Scientist: The target is an LmbU family transcriptional regulator from Nocardia, with this sequence: MSAVAWQPTATMKCEEWLRHGEQLGTIGRAAAWWIGDWVNYGNVKFGEKYSRAARITGYDVQSLMNMAYVASRFEQRRRRERLSWSHHAEVAALEVHDQDRWLRHAEDSQLSVRGLRELLRAERRRLSGGSASRKNRMEPAVEESGHITDPTPVCPNCGFHLAERGLSHEKGLKSA

The starting minibinder is: MKKIDLEEMSDEELWEKMLALLVKFIRAADSGSKGSIKEIRELLEKFEEYAEYFENNGDPELYKILQSVIDSFKKFLSLQ

Predicted complex (target, then binder):
Amino acid sequence: MSAVAWQPTATMKCEEWLRHGEQLGTIGRAAAWWIGDWVNYGNVKFGEKYSRAARITGYDVQSLMNMAYVASRFEQRRRRERLSWSHHAEVAALEVHDQDRWLRHAEDSQLSVRGLRELLRAERRRLSGGSASRKNRMEPAVEESGHITDPTPVCPNCGFHLAERGLSHEKGLKSA
Amino acid sequence: MKKIDLEEMSDEELWEKMLALLVKFIRAADSGSKGSIKEIRELLEKFEEYAEYFENNGDPELYKILQSVIDSFKKFLSLQ
């Protein structure tokens, strides 16, 4: 079976293909970071509302808000090149220590974004269950928020999530 | 002449133009055609001019973003 590439046709072709693929992928992975950093710069300097960036770039406002939010949550030196932007988006709302812990785990275990998301959801449920079993210690929001709402660890649009209002979903900033 | 143009634009106008150019960069890289490689080289020259302007006259944060873009596209071009 030769179609499995298993026999690159030219002496340099296999290495060259891998290098080109990595290079194109690197730019693709970096693009969301660049746009987010750029939009954040404009917001700070000019009071940009995302509609202007949307007209210029052709991206929808919610994607731009999400790129800007995720970029604001990670200094460049904490961004892991071996992980996608989406991996970082999954943990963007967490504190720095937890961000680094989960991203290190995702990198070491080669987790997909979906795999990371499921582990984050399981951990969040575990912590909520443990807290509920200690009801003696006051959990003032348990009743208001703990019912049907499970906050998404990552907002698809930005860091705002409906967990504060009862429901959290893909839109993040909007209704669930 | 380009230096004069940059000094005559407001920082907000520069920001808008550079954001548009950044999107053109990304689209050209994604296309992968030989015409896109030439376009990328031309855009890179413009970005280098903007980076020099901001290094001397602008915000260090924007300069760092520009350098990241420039370095990545120079590396991309060196593999072509």
């Amino acid at each position: 079976m030769s179609a499995v590439a298993w026999q690159p046709t030219a002496t340099m072709k296999c290495e060259e293909w891998l290098r080109h693929g990595e290079q194109l992928g690197t730019i693709g992975r970096a693009a969301a970071w660049w746009i987010g950093d750029w939009v954040n710069y404009g917001n700070v300097k000019f009071g940009e509302k995302y509609s202007r960036a949307a007209r210029i770039t052709g991206y929808d406002v919610q994607s731009l808000m999400n790129m800007a939010y995720v970029a604001s949550r990670f200094e460049q030196r904490r961004r892991r090149e071996r992980l996608s932007w989406s991996h970082h988006a999954e943990v963007a709302a967490l504190e720095v220590h937890d961000q680094d812990r989960w991203l290190r785990h995702a990198e070491d275990s080669q987790l997909s974004v979906r795999g990371l998301r499921e582990l984050l959801r399981a951990e969040r449920r575990r912590l909520s269950g443990g807290s509920a079993s200690r009801k003696n210690r006051m959990e003032p929001a348990v009743e208001e928020s703990g019912h049907i709402t499970d906050p998404t660890p990552v907002c698809p649009n930005c860091g705002f999530h409906l967990a504060e209002r009862g429901l959290s979903h893909e839109k993040g900033l909007k209704s669930a | 002449m380009k230096k004069i143009d940059l000094e005559e634009m407001s920082d907000e106008e520069l920001w808008e133009k550079m954001l548009a150019l950044l999107v053109k960069f990304i689209r050209a890289a994604d296309s992968g055609s030989k015409g896109s490689i030439k376009e990328i080289r031309e855009l890179l020259e413009k970005f280098e001019e903007y980076a020099e302007y901001f290094e001397n006259n602008g915000d260090p944060e924007l300069y760092k973003i520009l350098q990241s873009v420039i370095d990545s596209f120079k590396k991309f071009l060196s593999l072509q």

Colleague: Every structure and binding outcome here is computed by prediction, and none has been measured.

Scientist: What does E12Q+M18E+R27N, in the binder's second helix, do?

Colleague: Predicted binding is reduced. The binder's Gln12 still rests on target Phe46 but lacks the charge for Glu12's salt bridge to target Arg52. Asn27 loses Arg27's hydrogen bond to the backbone of target Thr57, and Glu18 puts an acid against target Trp38. Any of these could contribute.

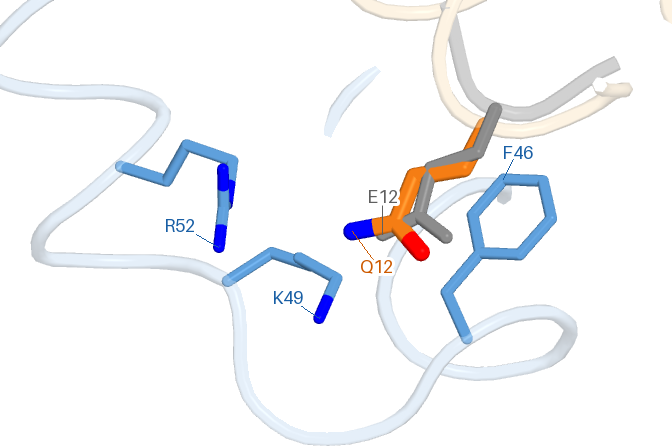
E12Q near target Phe46, Lys49 and Arg52, with the old binder overlaid on the new pose, the old side chain gray, the new orange and target residues blue. Throughout, dashed lines are the polar contacts of just the one model drawn; only those that persist from model to model count as bonds in the text.

Scientist: Back on the starting design, what about L62Q+L66A+L79K in the fourth helix?

Colleague: Predicted binding is essentially unchanged, so the start remains the best design so far. The binder's Gln62 still meets target Trp38 and Tyr41, and Ala66 still reaches Trp38. Lys79 leaves target Arg19 and Gln23, while binder Glu12 picks up target Lys49. None of these leucines appears essential.

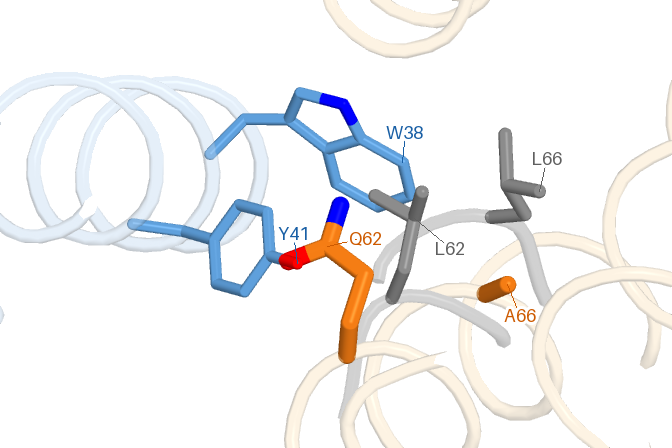
L62Q and L66A beside target Trp38 and Tyr41.

Scientist: How does E12W+W15Y+I65R fare?

Colleague: It greatly reduces predicted binding. The binder's Trp15 lies among target Trp38, Tyr41, Gly42, Phe46 and Glu48. Tyrosine keeps those neighbors but only part of the hydrogen bonding to Trp38. Binder position 12 also loses its salt bridge, and Arg65 trades target Asp37 for Tyr41, so the smaller ring is only one suspect.

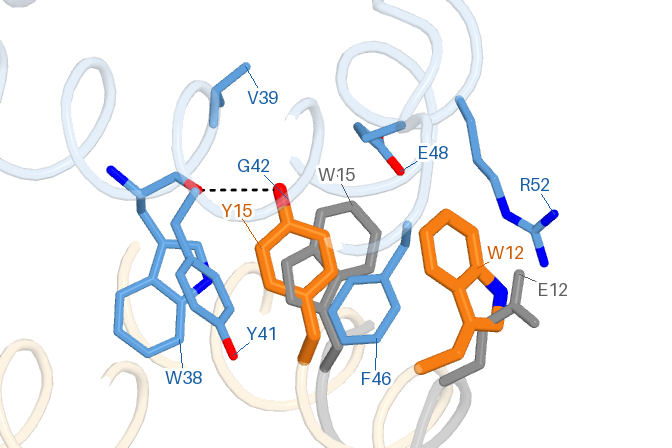
W15Y and E12W near target Trp38, Phe46 and Arg52, with the old binder overlaid on the new pose.

Scientist: And W15L+I65R+F73V?

Colleague: Predicted binding is sharply reduced. The binder's Leu15 loses the hydrogen bonding to target Trp38 and no longer reaches Gly42 or Glu48. Val73 gives up target Ile27 and Trp34, and binder Ser68 loses its hydrogen bond to Trp34. Gains, including a salt bridge from Arg65 to target Asp37, apparently cannot compensate.

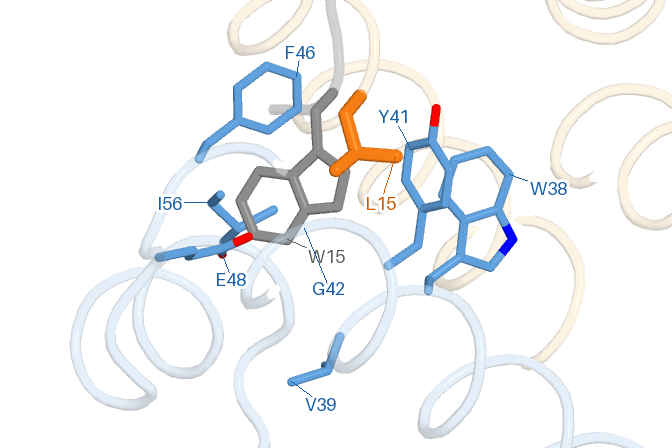
W15L among target Trp38, Tyr41, Gly42 and Phe46.

Scientist: What happens with E16M+V23N+A29I, along the second helix?

Colleague: This step reduces predicted binding. The binder's Met16 stays against target Arg52 and Ile56 but cannot form the salt bridge. Asn23 adds a hydrogen bond to the backbone of target Ile56, yet Ile29 only grazes target Ile27, and binder Phe73 comes away from Ile27 and Trp34. The losses seem to outweigh the new bond.

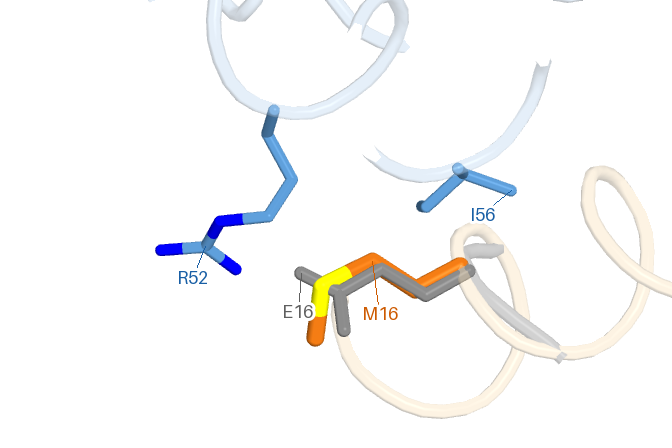
E16M beside target Arg52 and Ile56.

Scientist: What comes of A29Q+V69W+Q80S?

Colleague: Predicted binding is about the same, and the mutations are not kept. The binder's Gln29 adds target Leu24 to its Ile27 contact, Trp69 extends from target Trp34 to Trp38, and Ser80 loses a marginal touch on target His20. The pose shifts, and binder Asp11, Met18 and Ile26 lose contacts, perhaps cancelling the gains.

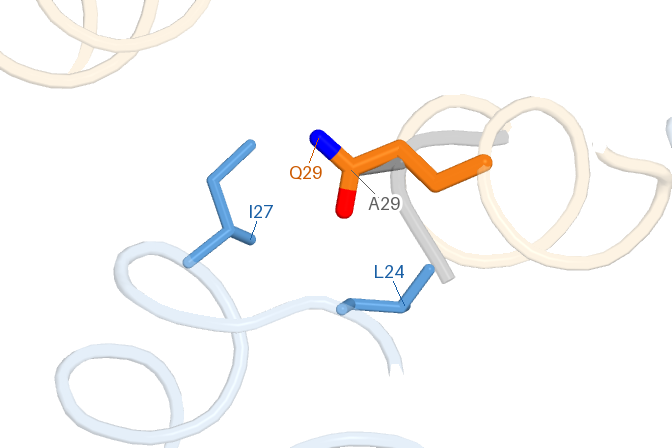
A29Q near target Leu24 and Ile27, with the old binder overlaid on the new pose.

Scientist: What about W15V+L62Y+S68M?

Colleague: Predicted binding is greatly reduced, and the complex is too uncertain to read new contacts from. Valine lacks the broad ring of binder Trp15, and methionine lacks the hydroxyl with which Ser68 bonds to target Trp34. These are plausible causes only.

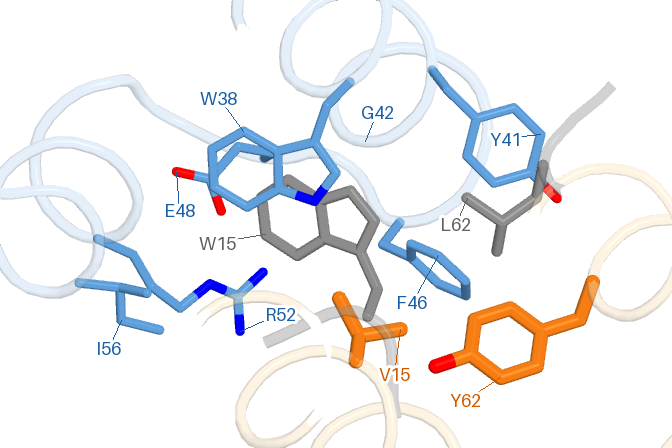
W15V and L62Y with target Trp38, Tyr41 and Phe46.

Scientist: And W15R+L22W+I65H?

Colleague: Here too predicted binding is much reduced, with no reliable placement of the binder. In the starting design, Leu22 touches target Trp34, and Ile65 touches target Asp37 and Trp38. Crowding at binder position 22 or charge at 15 might hurt. Every replacement of Trp15 so far accompanies a large loss, though always alongside other mutations.

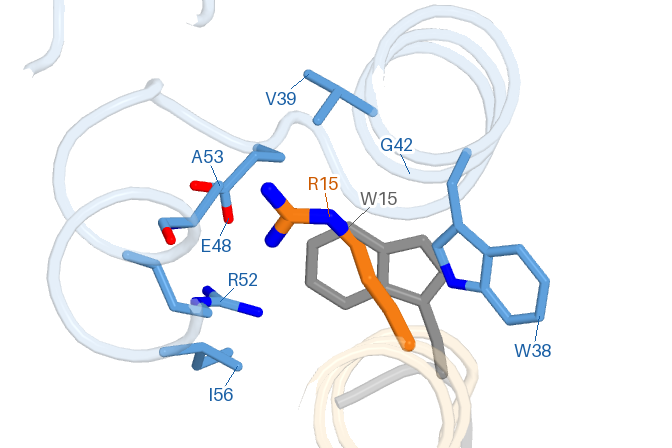
W15R near target Trp38, Glu48 and Arg52, with the variant overlaid on the earlier design's pose.

Scientist: How does M18G+L62F+L79A turn out?

Colleague: Predicted binding is improved, making this the best design so far. The binder's Phe62 sets an aromatic ring against target Trp38 and Tyr41, where leucine sat. Gly18 hardly reaches Trp38, but Phe47 and Tyr50 from the binder's third helix now meet it, suggesting that removing methionine makes room. Ala79 keeps target Gln23 and loses Arg19. No single mutation can take the credit, and all three carry forward.

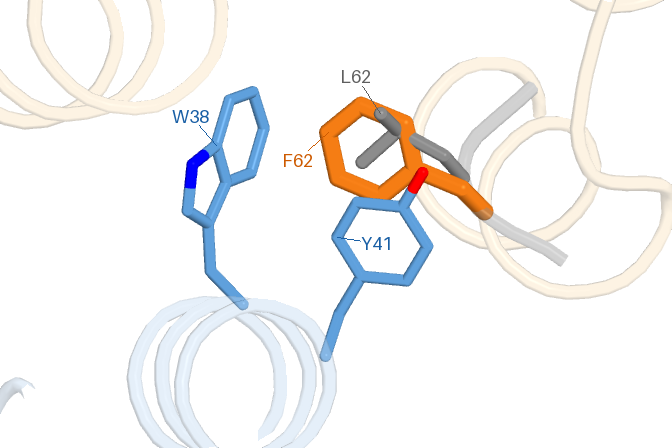
L62F beside target Trp38 and Tyr41.

Scientist: On that design, what does L22F+A29E+V69I do?

Colleague: It strongly reduces predicted binding, and the contacts don't readily say why. The binder's Phe22 keeps target Trp34 and Trp38, Ile69 adds Trp38, and Glu29 gains a hydrogen bond to the backbone of target Gly28. Binder Ile26 does lose Trp34, so crowding is possible, as is a penalty for placing charge on target Ile27.

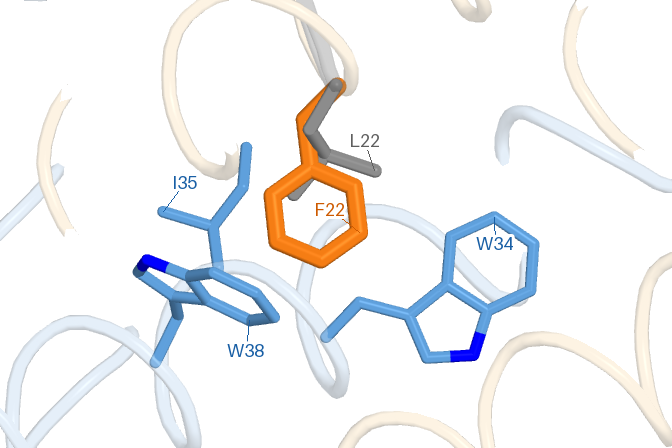
L22F with target Trp34, Ile35 and Trp38.

Scientist: What is the result of L19Y+F62Y+K64L?

Colleague: A large reduction in predicted binding. The binder's Tyr19 reaches target Ile35 and Val39 beyond leucine's contacts, and Tyr62 adds a hydrogen bond to target Trp38. However, binder Tyr50 leaves Trp38, Ile26 leaves target Trp34, and Leu64 loses a faint contact with target Gln76. Burying Tyr19's hydroxyl in a mostly nonpolar pocket may be costly, since it must shed water without an evident partner.

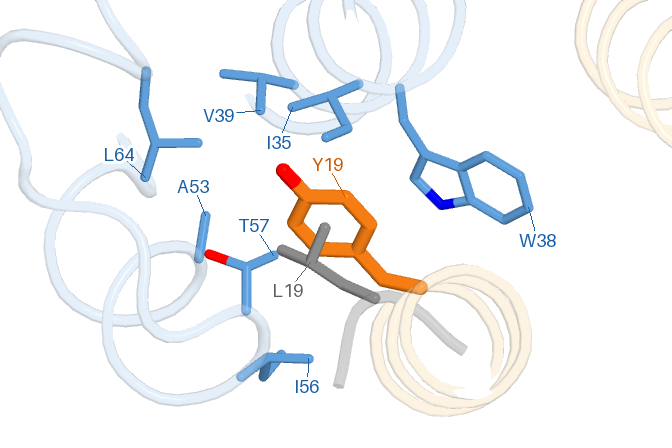
L19Y among target Ile35, Trp38, Val39, Ala53, Ile56 and Thr57.

Scientist: And G18M+G32F+F47V?

Colleague: Predicted binding is heavily reduced. The binder's Met18 returns to target Trp38, while positions 47 and 50 both lose contact with it. That fits the idea that methionine competes with those rings for space, though shrinking Phe47 could itself be responsible. Phe32, in a binder loop, newly reaches target Trp6, His20 and Leu24 without rescuing the design.

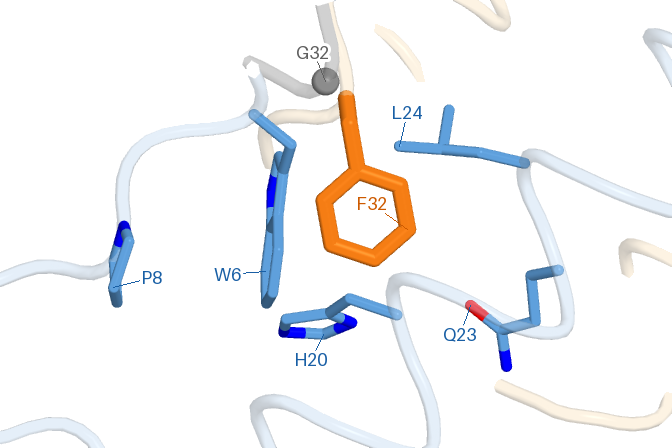
G32F near target Trp6, His20 and Leu24.

Scientist: Where does F54Q+F76P+Q80L lead?

Colleague: To reduced predicted binding. The binder's Phe76 covers target Gln23, Leu24 and Ile27, whereas proline keeps only Gln23 and may distort the fourth helix. Leu80 picks up target Arg19, and binder position 54 has no lasting target contact either way. The pose also shifts, which makes the cause harder to place.

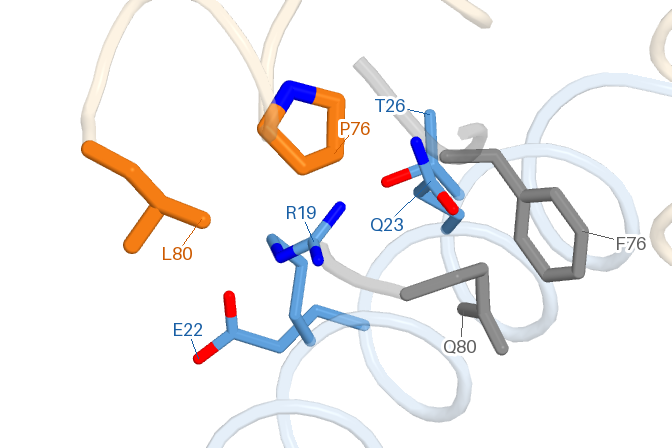
F76P and Q80L near target Arg19 and Gln23, with the old binder overlaid on the new pose.

Scientist: What about R27E+A29L+F47Y?

Colleague: Predicted binding is reduced by a wide margin. The binder's Glu27 loses a light contact with target Thr57, while Leu29 stays on target Ile27 and Tyr47 on target Trp38. Binder Phe73 slips off Ile27, and Ala79 off target Gln23. These modest changes don't explain so large a drop.

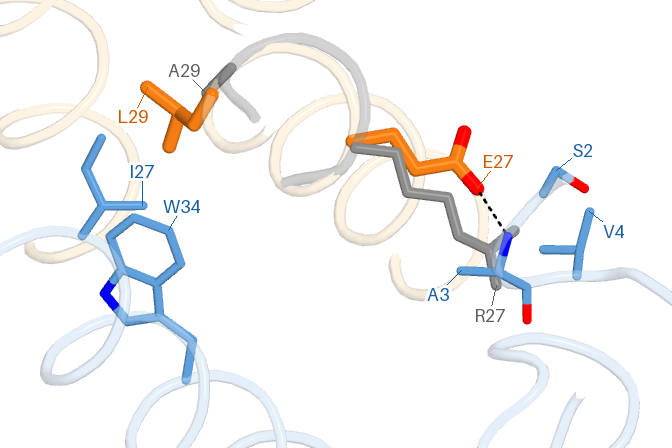
A29L and R27E with target Ile27 and Trp34, the old binder overlaid on the new pose.

Scientist: How does L19F+V23M+K24R fare?

Colleague: This step improves predicted binding and becomes the best design so far. The binder's Phe19 keeps target Trp38, Ala53, Ile56 and Thr57 and adds Ile35 and Val39. Met23 stretches from target Thr57 to Ile35, while Arg24 makes no consistent contact. Fuller nonpolar packing is a likely reason. Tyrosine at binder position 19 reaches the same residues, which casts suspicion on its hydroxyl, although the accompanying mutations differ.

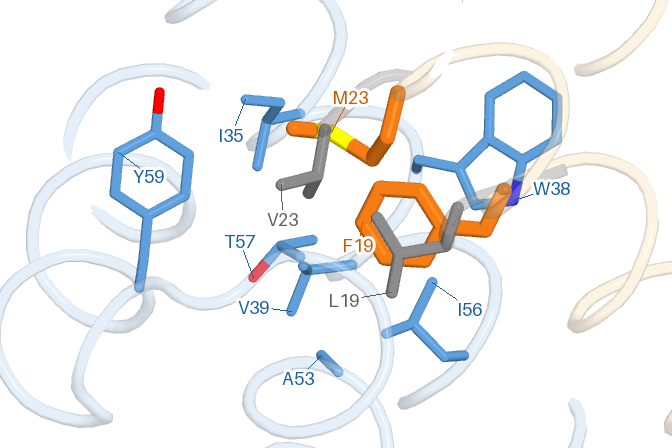
L19F and V23M with target Ile35, Trp38, Val39 and Thr57.

Scientist: With those three kept, what does M23V+D30K+F62Y do?

Colleague: Predicted binding is reduced. The binder's Val23 no longer reaches target Ile35, and Lys30 only brushes target Leu24, where Asp30 sat closely. Tyr62 keeps target Trp38 and Tyr41. Looser packing could account for it, though both steps that turn Phe62 into tyrosine lose ground.

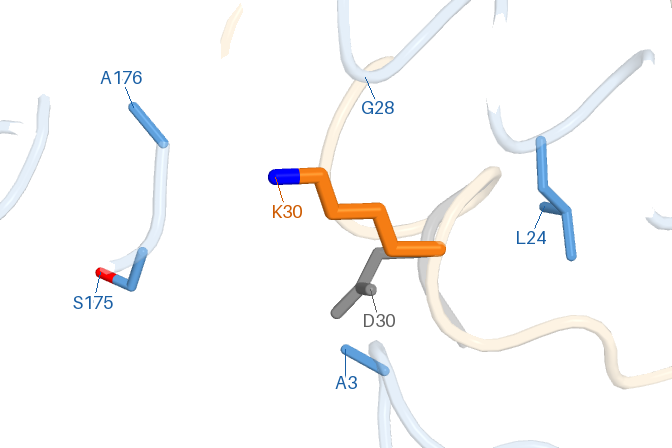
D30K near target Leu24 and Gly28, with the old binder overlaid on the new pose.

Scientist: And D11N+I65A+F73K?

Colleague: Predicted binding is severely reduced, and no dependable arrangement of the complex emerges. Beforehand, binder Asp11 rests on target Phe46, Ile65 on target Asp37, and Phe73 on target Ile27 and Trp34. Lysine would probably suit that nonpolar patch poorly, but the three effects can't be separated.

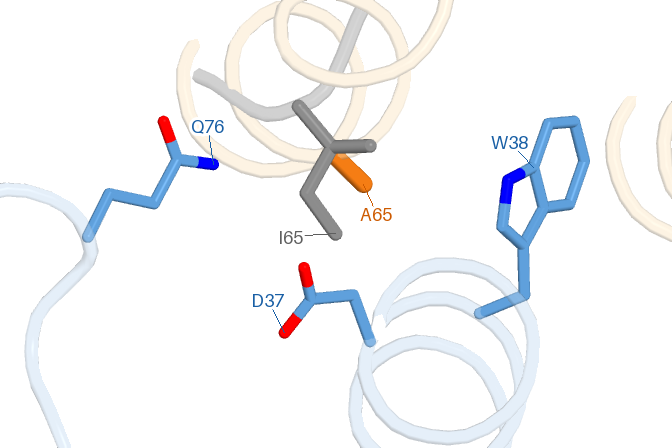
I65A with target Asp37, Trp38 and Gln76.

Scientist: Which design is best overall?

Colleague: The one carrying M18G+L19F+V23M+K24R+L62F+L79A. Its predicted binding is greatly improved over the start, and its interface is modelled with confidence. The sequence is: MKKIDLEEMSDEELWEKGFALLMRFIRAADSGSKGSIKEIRELLEKFEEYAEYFENNGDPEFYKILQSVIDSFKKFLSAQ

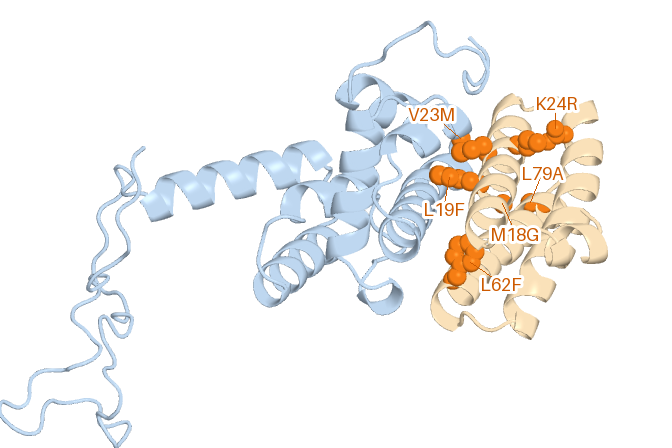
The whole final complex, with the target pale blue, the binder pale orange and side chains that differ from the start as orange spheres.

Scientist: So what does this target want from a binder?

Colleague: The predictions favor aromatic and nonpolar packing around target Trp34 and Trp38. On the binder's second helix, that means tryptophan at 15, hydrogen bonded to Trp38, with phenylalanine at 19 and methionine at 23 reaching target Ile35. Binder Phe47, Tyr50 and Phe62 gather around Trp38, apparently given room by glycine at 18. Binder Leu22, Ile26, Val69 and Phe73 cover Trp34, Ser68 hydrogen bonds to it, and Phe73 and Phe76 lie on target Ile27.

Around that core, the favored design pairs binder acids with target bases: Glu12 with Lys49, Glu16 with Arg52, and Asp59 with Lys45.

The predictions argue against replacing binder Trp15, removing the rings at 47, 73 or 76, enlarging Leu22, or turning Phe19, Phe47 or Phe62 into tyrosine. An extra hydrogen bond or contact does not by itself improve predicted binding. Since every step combines mutations, each of these preferences remains an inference.